Side-chain swaps in a minibinder for an SRPBCC family protein

The starting design is a 70-residue minibinder with two helices, rich in hydrophobic residues and linked by a stretch full of glycine and aspartate. How it sits on its target, an SRPBCC family protein from Actinomycetes, is uncertain, because modelling gives it no dependable placement. All structures and binding outcomes here are computed, not measured.

Target sequence: MSKIERSVIVDRPIGEVFEFIHDPTKDALWQTTIVESKLLTEGPIRAGSQIQEVRRFLGLRVELSYELTEYEPPRRSSVKALSGPFPFSGSYILEPLERATRFTITGDIEAHGFFKLAEPVFARIAARELETNLGHLKDLLEAQEAEGGGE

Starting design: MPSKDDIIDILITLLEVLFALMFMIIIKIKKNDDGDDGGEDNKKLRKILKILMKIFKKVLKILLEKLDDD

Computed backbone of the complex, before any changes:
């Protein structure tokens, strides 16, 4: 099992950050490999909700699905893979800082069989993707407020 | 941009492509097994998968050696 973790500080209130990262219509805006993300279960997002994603890797489309195992607005959520190449679980963790939010993504990757040999490389690739996505999220959320102008 | 980092990026990209191809083949083999008669088609897919696994191992070994030191 490999554990990955990356964090970013976003100069936005925790509720705004939490709401954005749990809106499936927004996932493709900051996660570079997501083509589409949708809620499979009915109602507002909660523990037990299931999400389907289509991701693209160099032109190849892969369908993945997850179940929310924890949903504790505005500070925490967790998922586990329902489908995909190997078991994966992860968490979104948010901490309020005076006028900002520290957003941390954690993940646990457990490759099996033949792919066990590559688990450290998969973990490194995933960590690089997390870092890139977190940078995009920060830029996107902070730019929205800058355009609003102040008062 | 260092040329060593460029080589590492190329190797990672190649591993990602190989992984995606192997995953798609594995899924297709499973779908054919759930269908009615996938024996001959699955033999070709399994052969391709074995070749991809060999290539994957070689690329992985080269990448791990680059990351360790040289």
């Amino acid at each position: 099992m490999s554990k990955i973790e990356r964090s970013v500080i976003v100069d936005r209130p925790i509720g705004e950050v939490f709401e954005f990262i749990h809106d499936p219509t927004k996932d493709a805006l900051w996660q570079t490999t997501i083509v589409e993300s949708k809620l499979l279960t009915e109602g507002p997002i909660r523990a037990g909700s299931q999400i389907q994603e289509v991701r693209r890797f160099l032109g190849l489309r892969v369908e993945l699905s997850y179940e929310l195992t924890e949903y504790e607005p505005p500070r925490r959520s967790s998922v586990k893979a329902l489908s995909g190449p190997f078991p994966f679980s992860g968490s979104y963790i948010l901490e309020p800082l005076e006028r900002a939010t520290r957003f941390t993504i954690t993940g646990d990757i457990e490759a099996h069989g033949f792919f066990k040999l590559a688990e450290p490389v998969f973990a490194r690739i995933a960590a690089r993707e997390l870092e890139t996505n977190l940078g995009h999220l920060k830029d996107l959320l902070e730019a929205q407020e800058a355009e609003g102008g102040g008062e | 941009m260092p040329s060593k980092d460029d080589i590492i990026d190329i190797l990672i990209t190649l591993l990602e492509v190989l992984f995606a191809l192997m995953f798609m083949i594995i899924i297709k083999i499973k779908k054919n097994d759930d269908g009615d008669d996938g024996g001959e088609d699955n033999k070709k897919l399994r052969k391709i998968l074995k070749i991809l696994m060999k290539i994957f191992k070689k690329v992985l070994k080269i990448l791990l050696e680059k990351l360790d030191d040289d």

Each candidate is made from the running best and compared with it. Swapped residues always belong to the binder.

The first candidate changes Phe19 to Gln in the first helix. Due to this swap, the predicted interaction is undermined, and the starting design stays. An aromatic ring gives way to a polar amide, but neither version is reliably placed, so contacts cannot explain the loss.

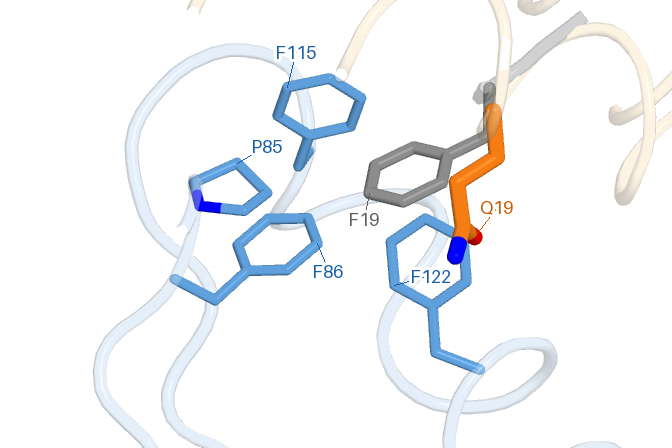
Phe19 to Gln near target Pro85, Phe86, Phe115 and Phe122, with the old side chain gray, the new one orange and the target's residues blue. In every panel, a dashed line is a polar contact in that particular model; the text follows the consensus of the predictions, so the two can differ.

The Phe23 to Lys mutation is predicted to compromise affinity for the target and is dropped. It puts a long, charged side chain one turn along from Phe19. The binder's position remains unresolved, and so does the cause.

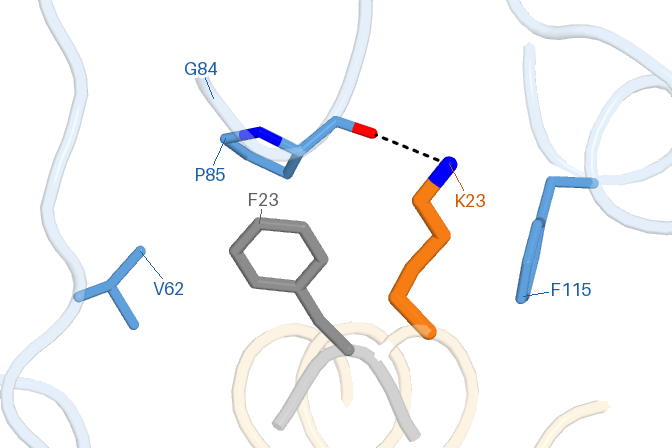
Phe23 to Lys, with target Val62, Gly84, Pro85 and Phe115.

In the second helix, predicted binding strength for the Met53 to Phe variant seems lower than for the running best. A rigid ring may be harder to accommodate than flexible methionine, though there is no settled interface in which to check this.

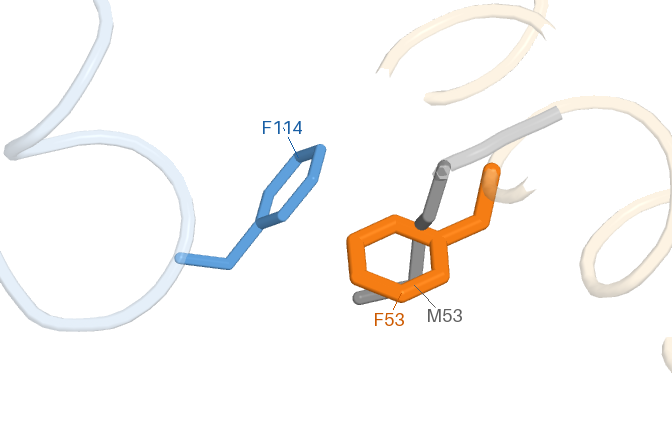
Met53 to Phe beside target Phe114.

With Phe19 to Gln and Met53 to Gln together, the binder appears in the model to bind less tightly. Both helices lose hydrophobic surface, and the placement stays uncertain. Gln19 alone was already unfavorable, so this says little about Gln53.

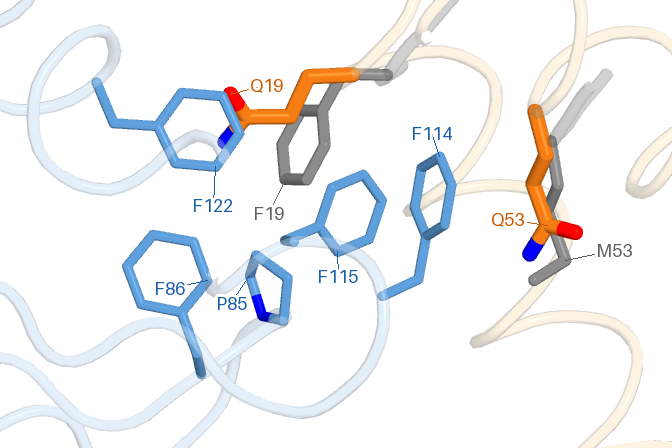
Phe19 to Gln and Met53 to Gln, with target Pro85, Phe86, Phe114, Phe115 and Phe122.

Carrying Leu21 to Ala and Leu60 to Pro, the modelled complex appears less stable than the running best. Alanine removes bulk from the first helix, while proline, lacking a backbone amide hydrogen, tends to disrupt a helix like the second. Either could be responsible, and no trustworthy contacts emerge.

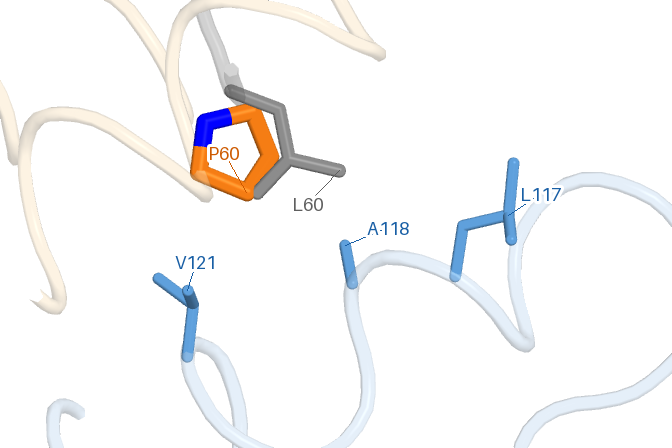
Leu60 to Pro, with target Leu117, Ala118 and Val121.

After a swap of Met22 to Ile, the predicted interaction is essentially undisturbed. This position in the first helix stays hydrophobic and the binder still has no clear seat, so methionine is retained.

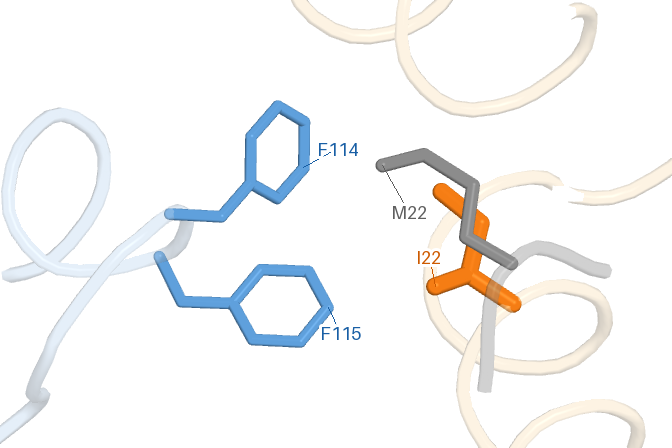
Met22 to Ile, with target Phe114 and Phe115.

The Leu21 to Phe mutation is expected to spare affinity without improving it. The binder now takes a defined position, with the new ring against the target's Leu60, a strand residue. That hydrophobic pairing brings no clear advantage and is not carried forward.

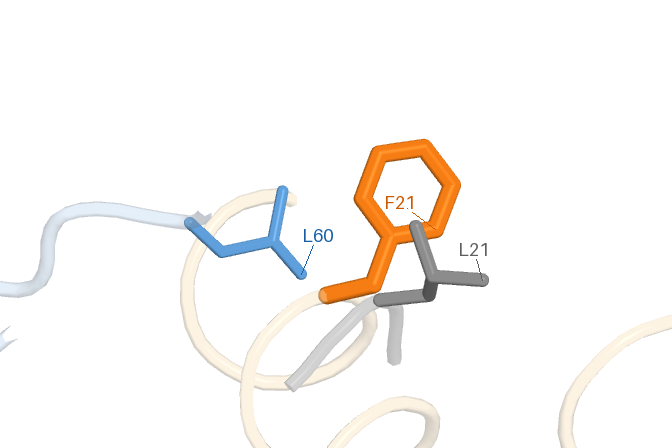
Leu21 to Phe beside the target's Leu60.

Computed binding strength for the Leu21 to Trp variant seems level with the running best. With this larger ring, the placement is once more in doubt. Neither aromatic helps at position 21, and the starting design remains.

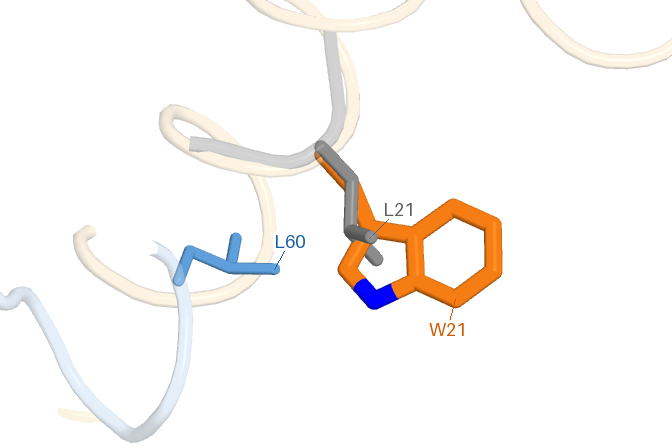
Leu21 to Trp beside the target's Leu60.

With Lys57 to Ile and Leu60 to Val, the binder is predicted to bind more tightly, and this candidate becomes the running best. Previously unplaced, the second helix now lies along a helical part of the target. Ile57 meets target Phe114, and Val60 meets target Leu117 and Ala118. Compact hydrophobic side chains plausibly suit this greasy surface, although the paired swap cannot show which matters.

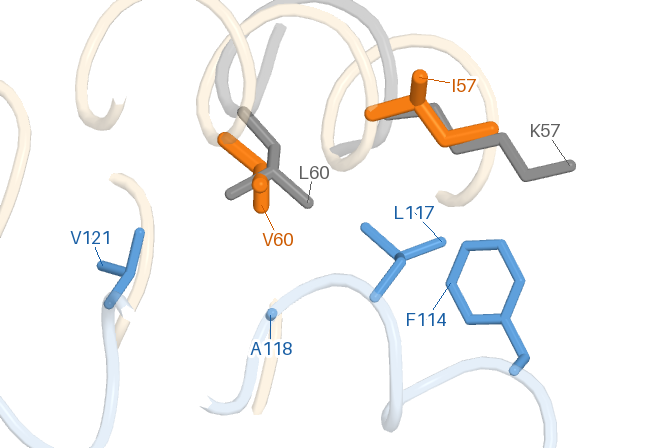
Lys57 to Ile and Leu60 to Val, with target Phe114, Leu117, Ala118 and Val121.

Carrying Leu63 to Val, the computed complex appears less stable than the running best. Leu63, a turn beyond Val60, rests against target Val121, and with valine the binder's position becomes uncertain. The shorter side chain probably fails to reach its partner, so leucine stays.

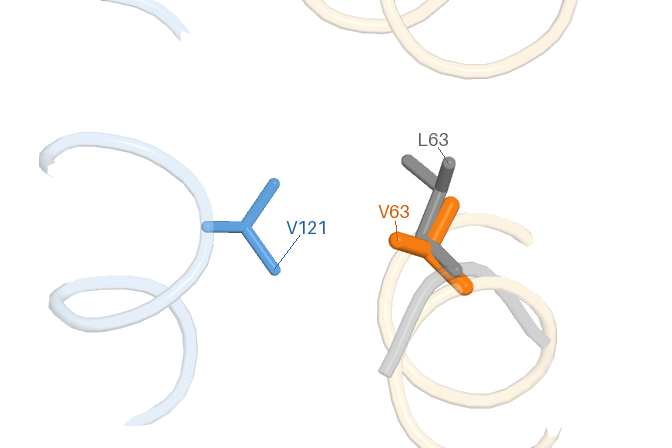
Leu63 to Val beside target Val121.

Due to Leu15 to Ile and Met22 to Phe, the predicted interaction is severely undermined. In the running best, Leu15 touches target Val121 and Met22 lies against target Phe114 and Phe115. The variant has no reliable placement. Branching near the backbone at 15 or a stiff ring at 22 could spoil the fit, and both swaps are discarded.

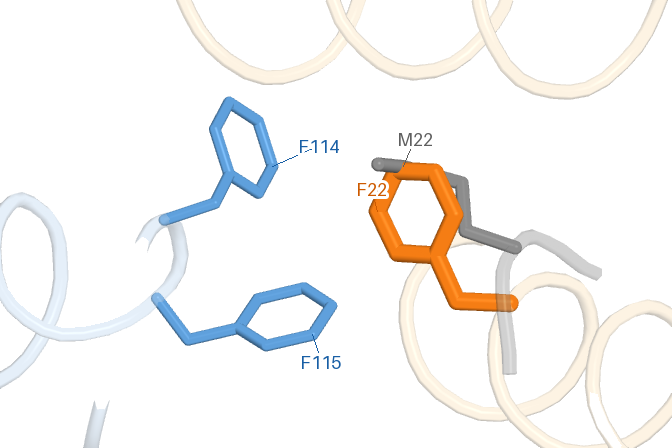
Met22 to Phe, with target Phe114 and Phe115.

The Leu64 to Gln mutation boosts predicted affinity and is carried forward. Leu64 contacts target Pro120 and Val121, whereas glutamine keeps only Val121, and the binder's neighboring Leu63 gains target Ile125. Position 64 may lie at the rim of the interface, where glutamine can offer its methylene groups to the target and its amide to water.

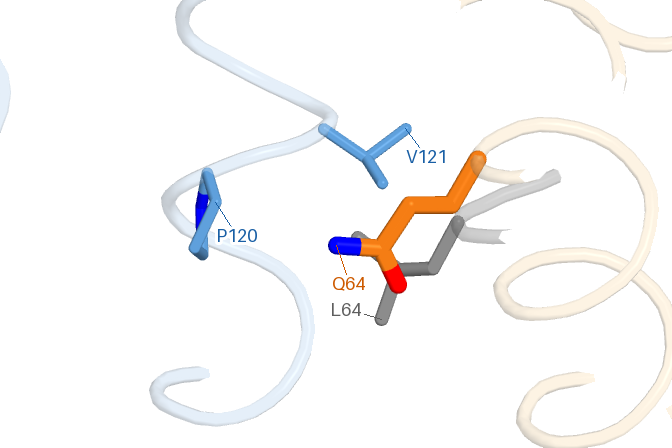
Leu64 to Gln, with target Pro120 and Val121.

Tried on this new background, the Met53 to Phe variant has a predicted binding strength far lower than the running best. Met53 leans on target Phe114, but with phenylalanine the binder can no longer be placed with confidence. The ring has now failed in both settings, which suggests that methionine's slim, adaptable shape matters beyond simple hydrophobicity.

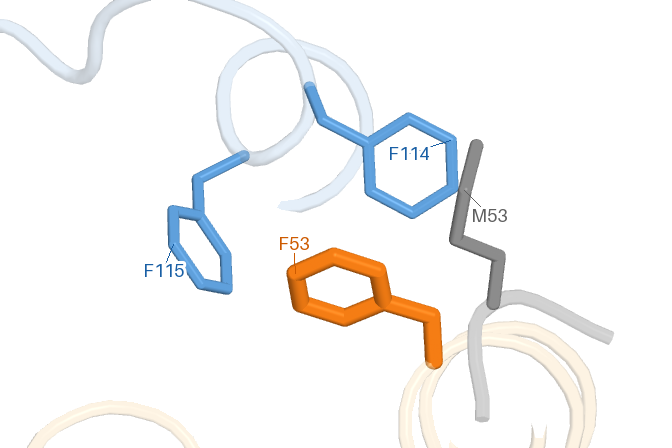
Met53 to Phe, with target Phe114 and Phe115.

With Ile57 to Lys, the binder appears to bind just as tightly in the prediction, and isoleucine is kept. Ile57 touches target Phe114 and Leu117, while lysine retains only Leu117, and the binder's Leu63 loses target Ile125. Since restoring the original lysine costs so little, Val60 probably supplied most of the earlier paired gain.

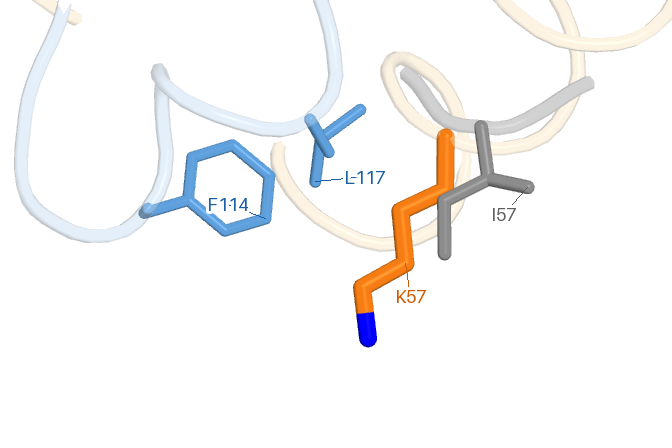
Ile57 to Lys, with target Phe114 and Leu117.

Carrying Glu16 to Arg in the first helix, the modelled complex appears more stable, making this the running best. Both side chains lie against the target's Phe57, a strand residue, but arginine also forms a salt bridge with target Glu129. Replacing a negative charge with a positive one near that carboxylate is a likely source of the gain.

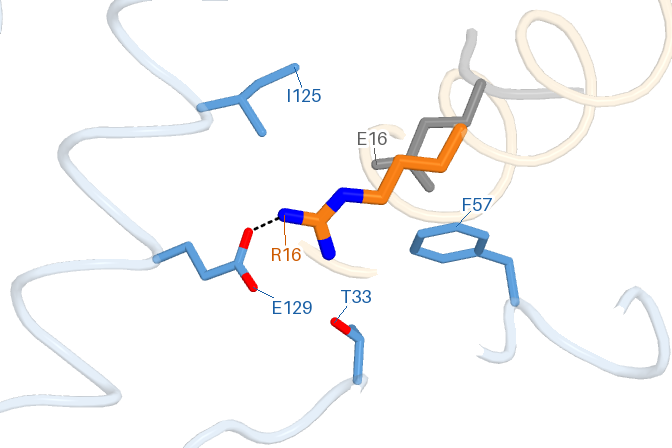
Glu16 to Arg, with target Thr33, Phe57, Ile125 and Glu129.

After a swap of Ile57 to Thr, the computed interaction is about the same, so Ile57 remains. The smaller, polar threonine only grazes target Phe114 and Leu117, against which isoleucine sits closely. As with lysine, this suggests that position 57 contributes little.

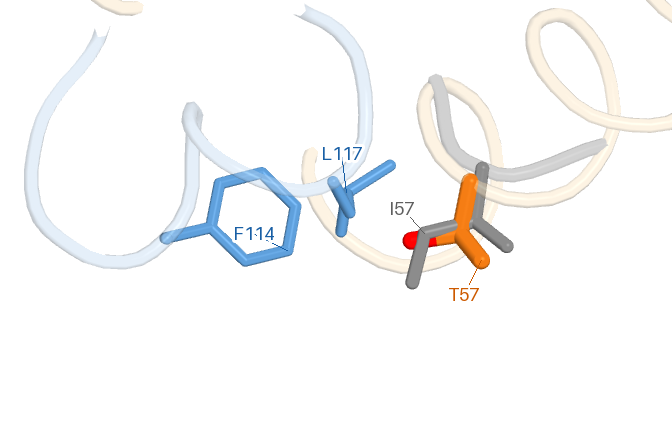
Ile57 to Thr, with target Phe114 and Leu117.

The combined Phe19 to Gln and Phe23 to Asn mutation greatly boosts predicted affinity, and both swaps are kept. Phe19 contacts target Pro85, Phe86, Phe115 and Phe122, and glutamine retains all but Pro85. Phe23 covers the target's loop residues Gly84 and Pro85, and asparagine keeps Pro85. Elsewhere, the binder's Leu15 gains target Phe122, while Arg16 gains target Phe86 and loses its salt bridge.

Smaller side chains may let the first helix settle better against the target's aromatic rings, but neither swap can be credited alone. Gln19 was unfavorable in the starting design, so its effect may depend on Asn23 or on the other swaps accumulated since.

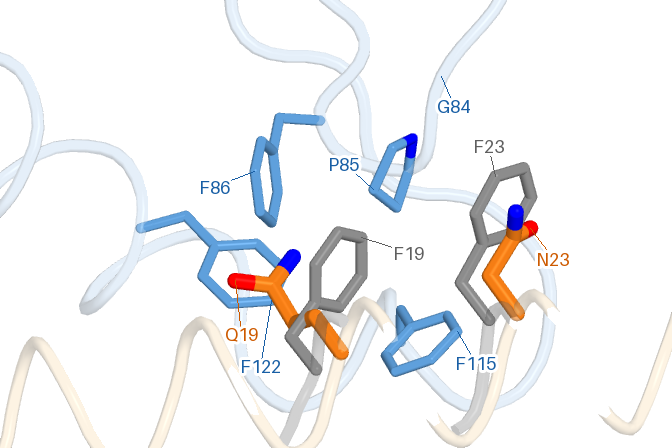
Phe19 to Gln and Phe23 to Asn, with target Gly84, Pro85, Phe86, Phe115 and Phe122.

This candidate is the overall best, carrying Arg16, Gln19, Asn23, Ile57, Val60 and Gln64. It is predicted to bind far better than the starting design, through a confidently modelled interface.

Final design: MPSKDDIIDILITLLRVLQALMNMIIIKIKKNDDGDDGGEDNKKLRKILKILMKIFIKVVKILQEKLDDD

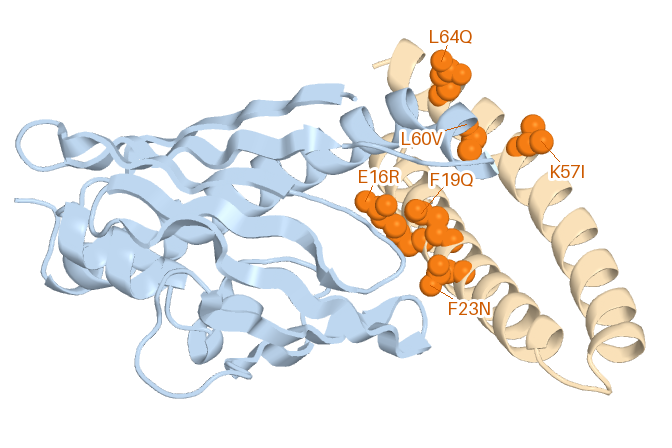
The whole final complex, with the target pale blue, the binder pale orange and side chains that differ from the start as orange spheres.

The predictions favor a binder that covers the target's helical hydrophobic surface, from Phe114 to Ile125, with well-fitted nonpolar side chains. The binder's Met22 and Met53 meet target Phe114, and its Phe56 spans Phe114, Phe115, Ala118 and Phe122. A compact Val60 sits over target Ala118 and Val121, the longer Leu63 reaches Val121 and Ile125, and Ile12 and Leu15 meet Ile125 and Phe122 respectively.

Around this core, the predictions favor polar residues: Arg16 against target Phe57 and Phe86, the amide pair Gln19 and Asn23 by the target's Pro85 and Phe86 loop, and Gln64 beside target Val121. The binder's Asp5 and Asp9 form salt bridges with target Arg128, and Asp68 with target Arg124, though these were never varied. Binder position 57 tolerates hydrophobic, polar or charged side chains.

The predictions argue against phenylalanine at binder position 53, shortening Leu63 to valine, and pairing Ile15 with Phe22. On the starting design, they also disfavor Lys23, Gln19 alone or with Gln53, and Ala21 with Pro60. Added aromatic bulk brings no predicted gain wherever it is tried, and this target appears to reward fit over size.